# A nanobody against an LpdD-like protein, position by position

We start with a 119-residue nanobody sitting against a mostly helical face of its target, an LpdD-like chaperone-like domain-containing protein.

The target: MGTFDDLELKAIRLGLDHLIVITGGAAHVGAASTSFPAANGAIETYTAAVPGHKEHLLTDGLADQISRQLGVTAVVVMGIHYDGLKPEEIEEISRRTERMVDSYIAEIKSANG

The starting nanobody: EVQLVESGGGVVQPGGSLRLSCAASGFFSRFGYLSWVRQAPGKGPEWVSSIHIYRGTELYADSVKGRFTISRDNSKNTLYLQMNSLRPEDTALYYCAKENPFTDDYYYSSQGTLVTVSS

Structure prediction before any mutation:
């Protein structure tokens, strides 16, 4: 058992594209980012953040990573709320969300073969 | 533990240049922004510039656009602020910080280095 074990990634496939929802604690939506390959080959990212929430600081990079590595549209929605976080806990939560997305990408790539 | 240590402040004449450095020690999550923030005497903190750790996106306050350049050397885990065309109103304590993705605060910040722009 570790602190923040309630962090969870849920995924829905929308054709070739991916909708990812990451939650933890007393969660409600804080931000959503959409990333996709643009015509020029760059990844474009568009983000909406709920006032008072800063999960967009994580979702824009996470969505960019998924879109960049899988070559499709990815949406990352995040709602994470824990009271009284210390700096090391903020970093730990951030790193766990990164690892959850890394594992998801690896699983998709393995399934595609 | 993550620590941020800045350097490069000093006294410079109007129109001059300085480069600030911020060395990070410890382990960061790879997403998020690193920022430069300044505080002039008797004023509150003012955000100056940010760079996204992964995407490399550079953001600037309107007051410094075209004069300041943020950059990062990944191999040295170091953040830079190149300040050109300095003005007396740029006089401030400058520090680097990492924004908290879950609140409006910074959760790591350096102590600050003083930049004084005067004749």
């Amino acid at each position: 058992m570790g602190t923040f074990d309630d962090l969870e990634l849920k995924a829905i496939r929308l054709g070739l594209d991916h909708l990812i929802v990451i939650t933890g604690g007393a969660a409600h939506v804080g931000a959503a980012s959409t990333s996709f390959p643009a015509a020029n080959g760059a990844i474009e990212t568009y983000t909406a953040a709920v006032p008072g929430h800063k999960e967009h600081l994580l979702t824009d990079g996470l969505a960019d990573q998924i879109s960049r590595q899988l070559g499709v549209t990815a949406v990352v929605v995040m709602g994470i709320h824990y009271d009284g976080l210390k700096p090391e806990e903020i970093e730990e939560i951030s790193r766990r969300t990164e690892r959850m997305v890394d594992s998801y990408i690896a699983e998709i790539k393995s399934a595609n073969g | 533990e993550v620590q941020l240590v800045e350097s490069g402040g000093g006294v410079v004449q109007p129109g001059g240049s300085l480069r600030l450095s911020c060395a990070a020690s410890g382990f960061f999550s790879r997403f998020g922004y690193l920022s430069w923030v300044r505080q002039a005497p008797g004023k509150g903190p003012e955000w100056v510039s940010s760079i996204h750790i992964y995407r490399g996106t550079e953001l600037y306050a309107d007051s410094v656009k075209g004069r300041f350049t943020i950059s990062r050397d990944n191999s040295k885990n170091t953040l830079y602020l190149q300040m050109n065309s300095l003005r007396p109103e740029d006089t401030a304590l400058y520090y680097c910080a990492k924004e908290n993705p879950f609140t409006d605060d910074y959760y790591y910040s350096s102590q600050g280095t003083l930049v004084t722009v005067s004749s």

Every structure and binding effect here comes from computation, not measurement. Numbering runs sequentially along each chain, without an antibody scheme.

The binder's first loop lays R30 and F31 against target Q65 and E98. Its second faces target D60 and D64. Its third sets P101 and F102 on a hydrophobic patch around target L58 and I90.

## The flanking tyrosines and the third loop

Here's what Y to R at position 54 does to this binder: it sharply lowers predicted affinity. The tyrosine rests against target D64 and Q65. Arginine might seem a natural partner for an aspartate, but this mutant has no reliable modelled pose, so we can only infer that the flat ring matters.

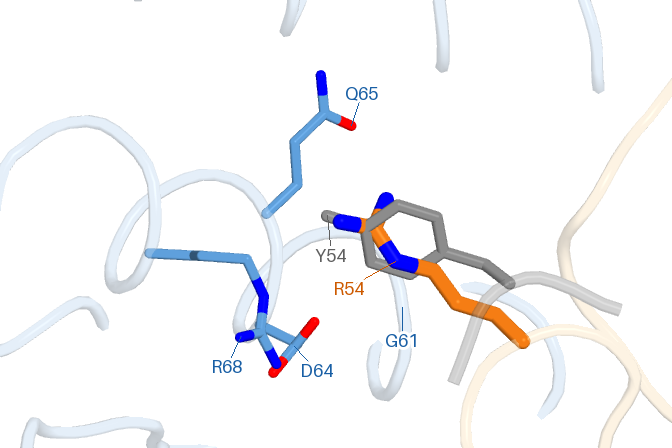
Y to R at position 54 near target D64 and Q65, with the old side chain gray, the new one orange and target residues blue. The close-ups each come from a single predicted structure, whose polar contacts are dashed; the text goes by what most predictions agree on, which may be fewer bonds.

In the complex, Y to A at position 108 is predicted to reduce affinity. The tyrosine covers target P87 and E91. The mutant's placement is uncertain, but a methyl group probably cannot replace that much surface.

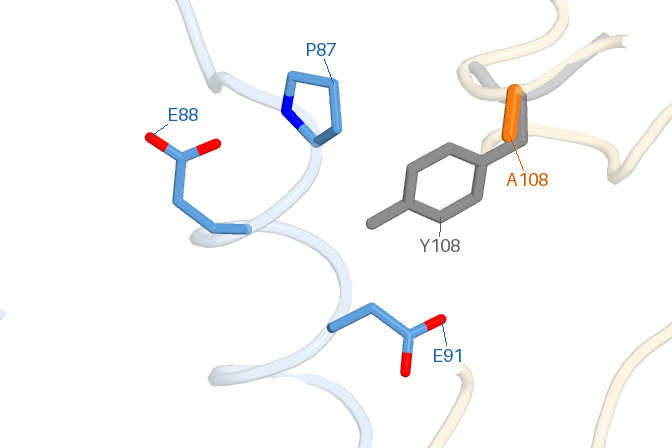
Y to A at position 108, with target P87, E88 and E91.

With P to L at position 101, predicted binding weakens greatly. Proline nestles against target L57, L58 and I90, and its backbone hydrogen-bonds to that of target E55. We have no trustworthy structure for leucine, but hydrophobicity alone seems insufficient here.

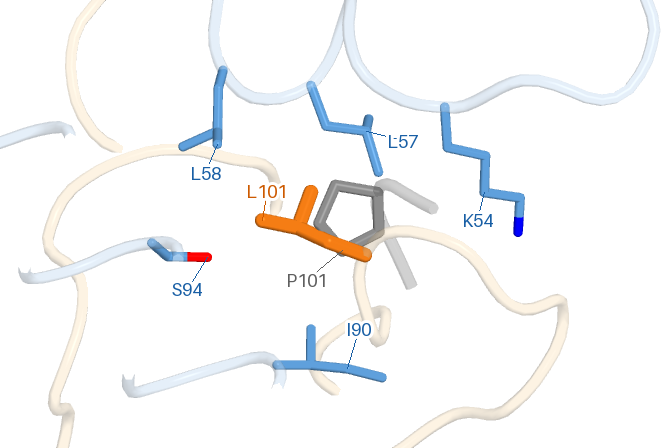
P to L at position 101, with target L57, L58 and I90.

The mutant with D to Y at position 104 shows essentially unchanged computed binding. Aspartate only grazes target K54, while tyrosine lies against target G52 and K54 and hydrogen-bonds to the G52 backbone. The extra contact brings no clear benefit, and the parent sequence stands.

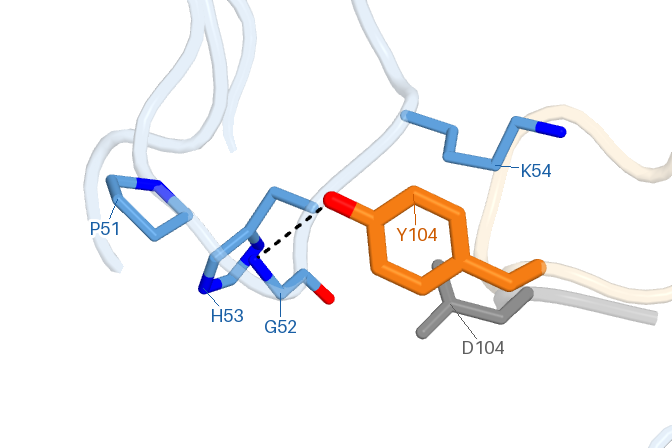
D to Y at position 104, with target G52 and K54.

Changing P to D at position 101 is expected to cost affinity. The pose is unresolved, but a charge beside the target's leucines and isoleucine is plausibly unwelcome, and proline's backbone constraint is gone.

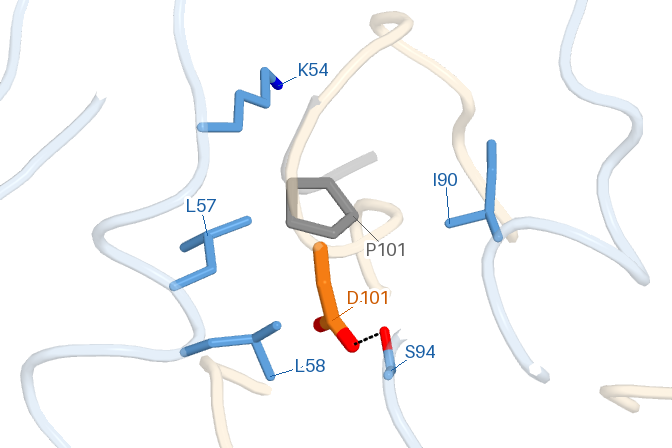
P to D at position 101, with target K54, L58 and I90.

P to Q at position 101 appears to impair modelled binding severely. Again, no dependable pose emerges. Hydrophobic, charged and neutral polar replacements all fall short, suggesting that proline's compact, rigid ring is what suits this patch.

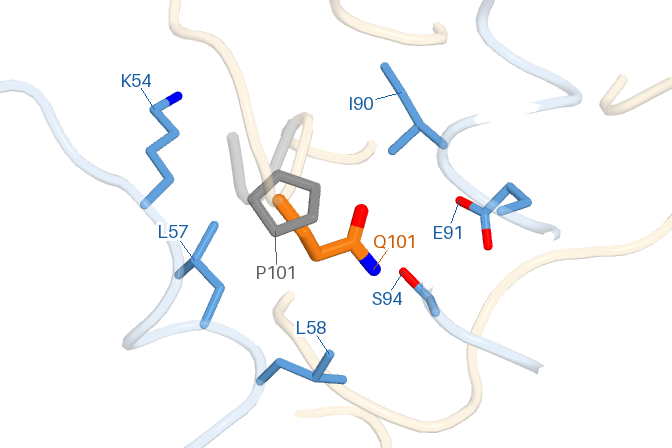
P to Q at position 101, with target L57, L58 and I90.

## Around target L57, D60 and I90

Here's what H to K at position 52 does: it leaves predicted affinity about level. A hydrogen bond to target D60 becomes a salt bridge. Meanwhile, binder R55 approaches the like charge of target R68, which may offset any gain. We keep histidine.

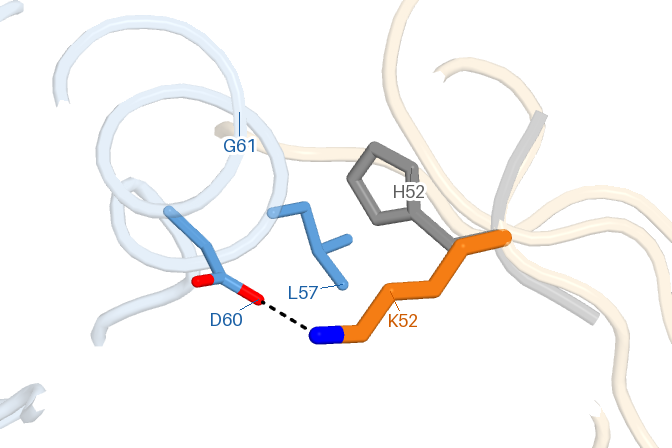
H to K at position 52, with target L57, D60 and G61.

For the bound nanobody, Y to Q at position 33 is a strongly affinity-enhancing change in the prediction. Glutamine keeps tyrosine's contact with target L57 but gives up its hydrogen bond to target D60. Binder H52 switches from D60 to the L57 backbone, and binder F31 and Y54 gain contact with target L58 and G61, respectively. Perhaps the slimmer side chain lets its neighbors settle. Q33 joins the parent sequence.

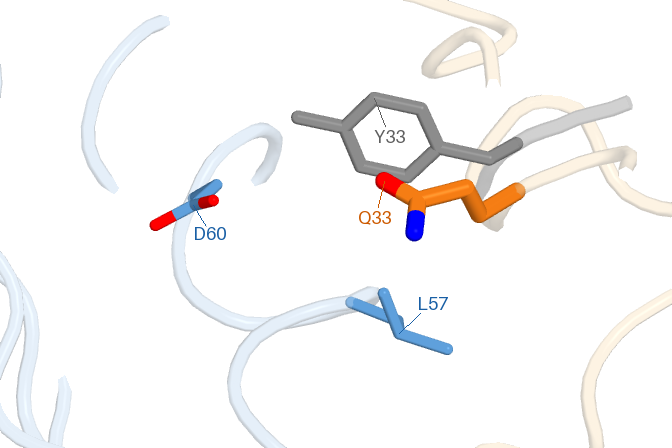
Y to Q at position 33, with target L57 and D60.

With Y to N at position 107, computed binding weakens. Tyrosine spans target P87, I90 and E91 and hydrogen-bonds to E91. Asparagine keeps that bond and adds one to the P87 backbone, but loses the packing against E91. A salt bridge that the parent now has, from binder D104 to target K54, also goes. Coverage may matter more than another hydrogen bond.

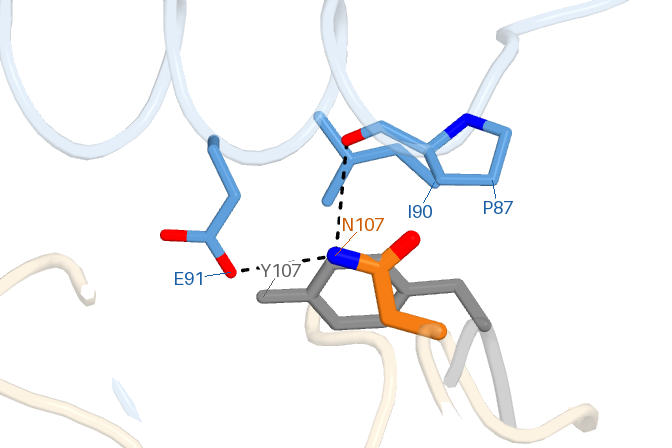
Y to N at position 107, with target P87, I90 and E91.

The mutant with H to N at position 52 shows better predicted binding. Histidine's hydrogen bond to the target L57 backbone disappears, and asparagine merely brushes that residue. However, binder R55 regains a salt bridge with target D60, so the benefit may be indirect. We carry N52 forward.

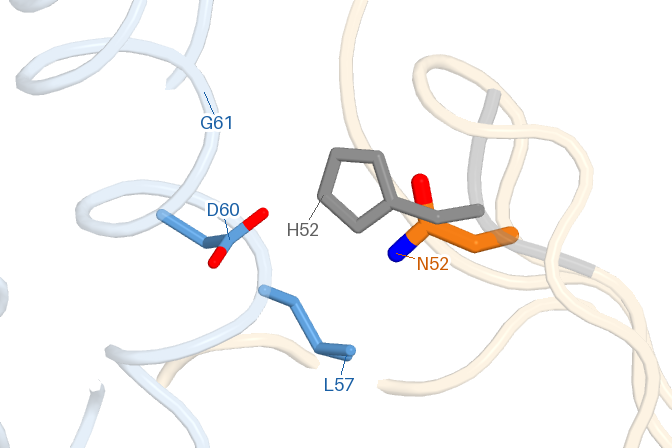
H to N at position 52, with target L57, D60 and G61.

Going back from Q to Y at position 33 is expected to lose a great deal of affinity. Both side chains touch target L57. Tyrosine even restores a backbone hydrogen bond from binder G32 to L57, though binder F31 loses target Q65. The contacts explain little, but both directions of this swap favor glutamine.

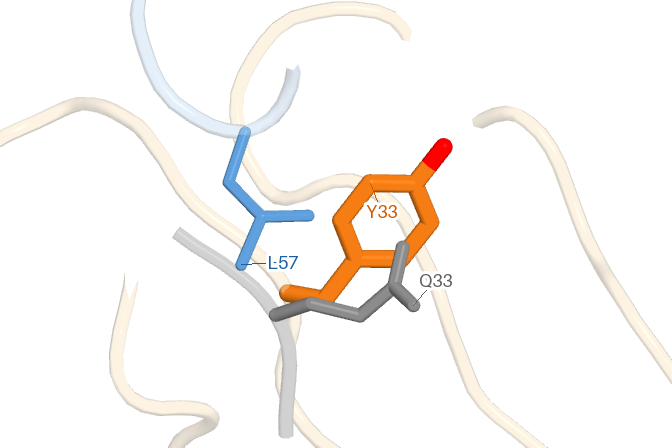
Q to Y at position 33, with target L57.

P to F at position 101 appears to impair computed binding. Phenylalanine preserves proline's contacts and adds target L57 and S94. Elsewhere, binder R55 loses its salt bridge to target D64, and binder Y107 loses packing against target E91. Replacing the compact proline may shift the whole binder.

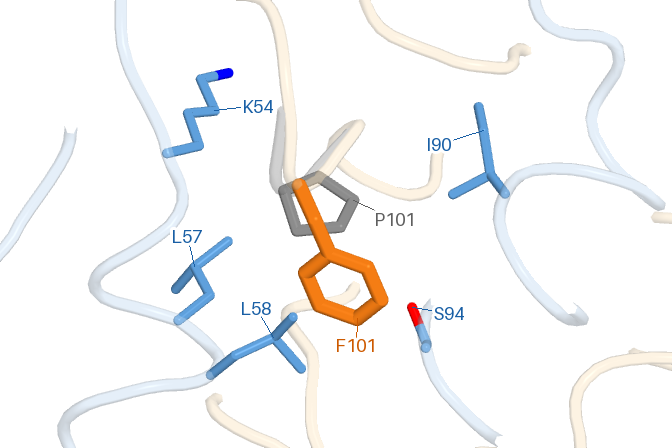
P to F at position 101, with target L57, L58, I90 and S94.

## The first and second loops

Here's what S to Q at position 29 does: it keeps predicted affinity roughly unchanged. Serine hydrogen-bonds to target E98, whereas glutamine bonds to target E91 and leans on E91 and S94. It looks like an even trade, and serine stays.

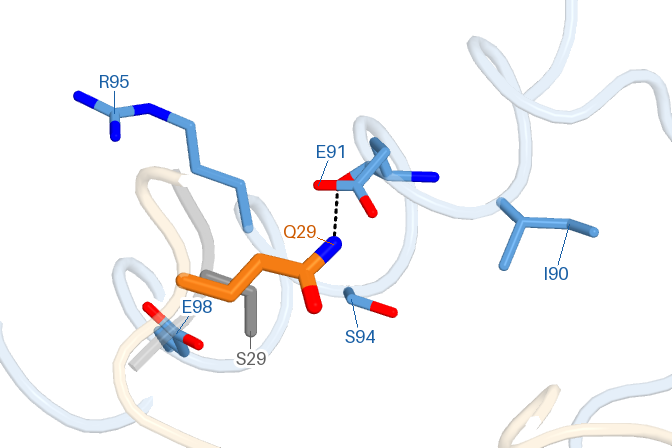
S to Q at position 29, with target E91, S94 and E98.

In the complex, G to R at position 32 is predicted to reduce affinity greatly. Glycine makes only glancing contact with target L57. The mutant cannot be placed with confidence; arginine may lack room, or the loop may need glycine's backbone freedom.

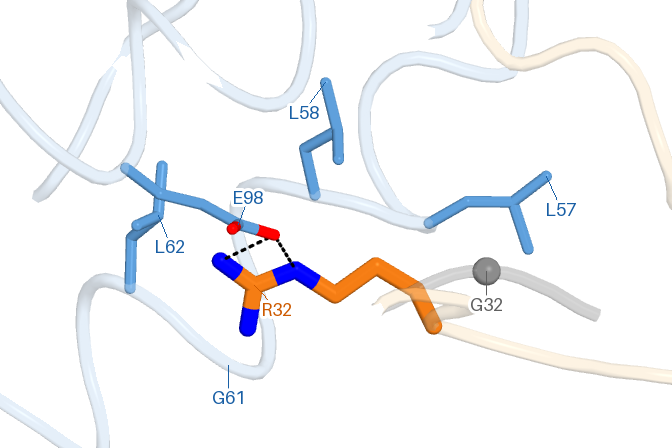
G to R at position 32, with target L57, L58 and G61.

With N to V at position 52, modelled binding weakens sharply. Asparagine hardly reaches target L57, and valine makes no lasting target contact. Binder Y54 moves its hydrogen bond from target D64 to D60, and binder F31 loses target L58. A branched, nonpolar side chain may disturb how these neighbors sit.

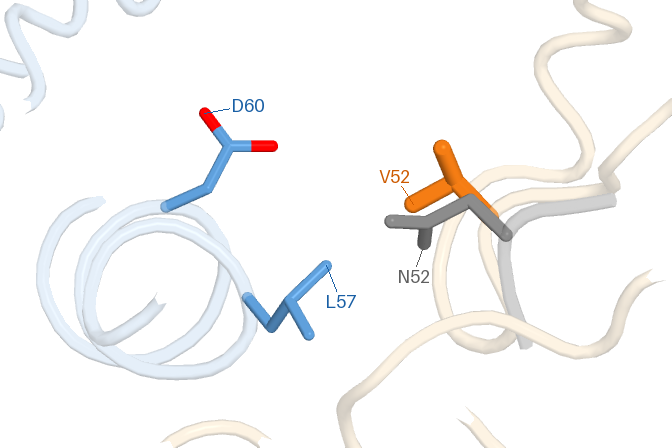
N to V at position 52, with target L57 and D60.

The mutant with F to T at position 28 shows better computed binding. Phenylalanine lies against target R95, while threonine hydrogen-bonds to it. A small hydroxyl-bearing residue plausibly suits this charged spot better. T28 enters the parent sequence.

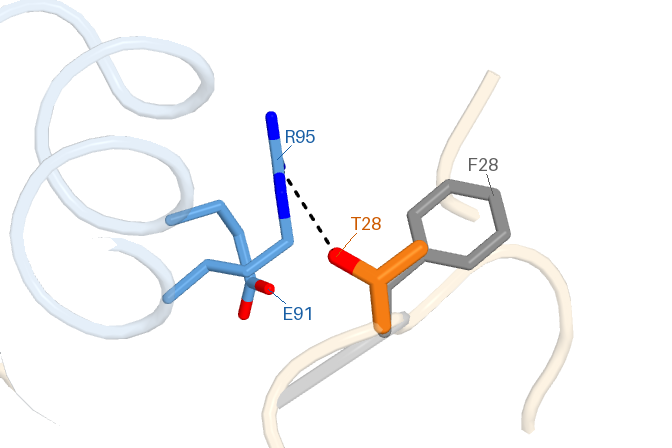
F to T at position 28, with target E91 and R95.

## The helix at target P87, I90 and E91

Changing N to Y at position 100 is expected to cost much affinity. Asparagine lightly touches target K54, L57 and I90. Tyrosine presses on target P87 and I90, while binder Y107 loses its I90 contact and E91 hydrogen bond. The two rings seem to compete for one surface.

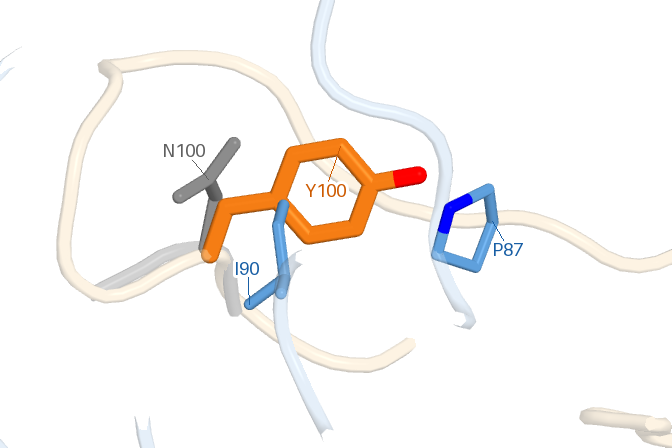
N to Y at position 100, with target P87 and I90.

Y to D at position 107 appears to impair predicted binding severely. Aspartate still touches target P87 and I90, but puts a negative charge beside target E91, where tyrosine offers a hydrogen bond. Repulsion probably compounds the loss of the ring.

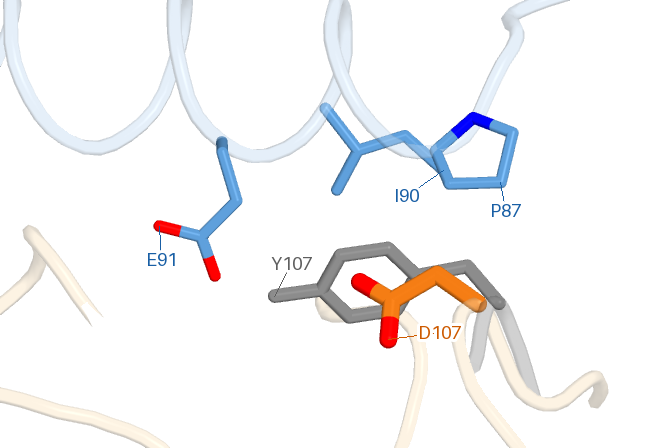
Y to D at position 107, with target P87, I90 and E91.

Here's what Y to L at position 107 does: it lowers predicted affinity. Leucine holds target I90 but lets go of P87 and E91. As with asparagine and aspartate here, binder D104 loses its salt bridge to target K54. Tyrosine's advantage seems to be breadth combined with a hydroxyl.

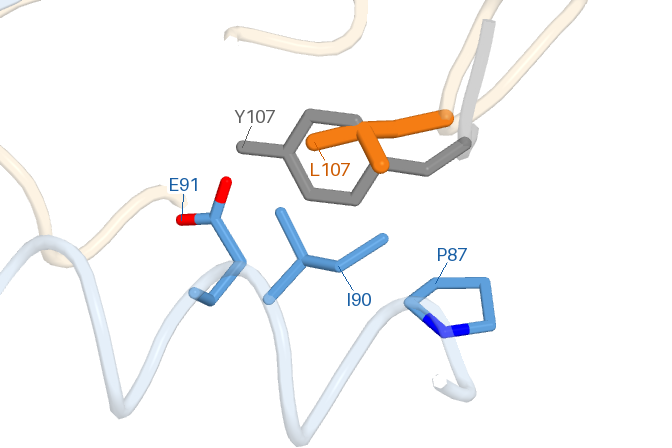
Y to L at position 107, with target P87, I90 and E91.

## What this target wants

The best design carries F to T at position 28, Y to Q at position 33 and H to N at position 52. It is predicted to bind far better than the start, with a confidently modelled interface.

Its sequence: EVQLVESGGGVVQPGGSLRLSCAASGFTSRFGQLSWVRQAPGKGPEWVSSINIYRGTELYADSVKGRFTISRDNSKNTLYLQMNSLRPEDTALYYCAKENPFTDDYYYSSQGTLVTVSS

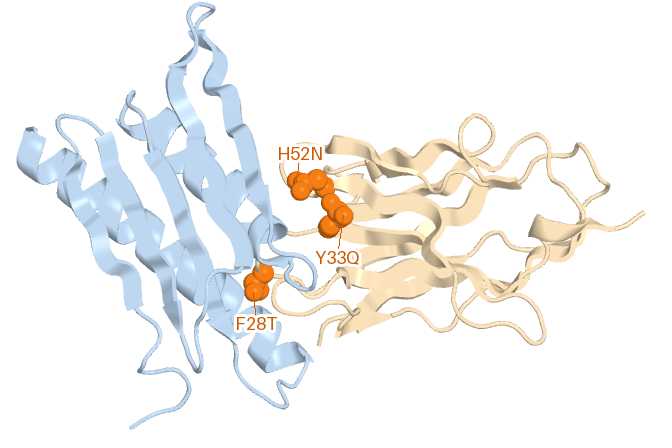
The whole final complex, with the target pale blue, the binder pale orange and side chains that differ from the start as orange spheres.

The predictions favor proline at binder position 101 against target L58 and I90, tyrosine at 54 against target D64 and Q65, and tyrosines at 107 and 108 over the target helix bearing P87. They prefer modest polar side chains in supporting roles: threonine at 28 beside target R95, and glutamine at 33 and asparagine at 52 near target L57. Binder positions 29 and 104 each tolerate the one alternative tried.

In the modelled complex, binder F31 and F102 supply hydrophobic packing, binder R30, R55 and K98 pair with the target's acidic residues, and binder E99 pairs with target K54, although no mutant tests these positions.

The predictions argue against replacing P101, putting bulky residues at 32 or 100, tyrosine at 33 or valine at 52, and placing a negative charge at 107 beside target E91. They favor side chains that fit with their neighbors, even over ones that touch more of the target.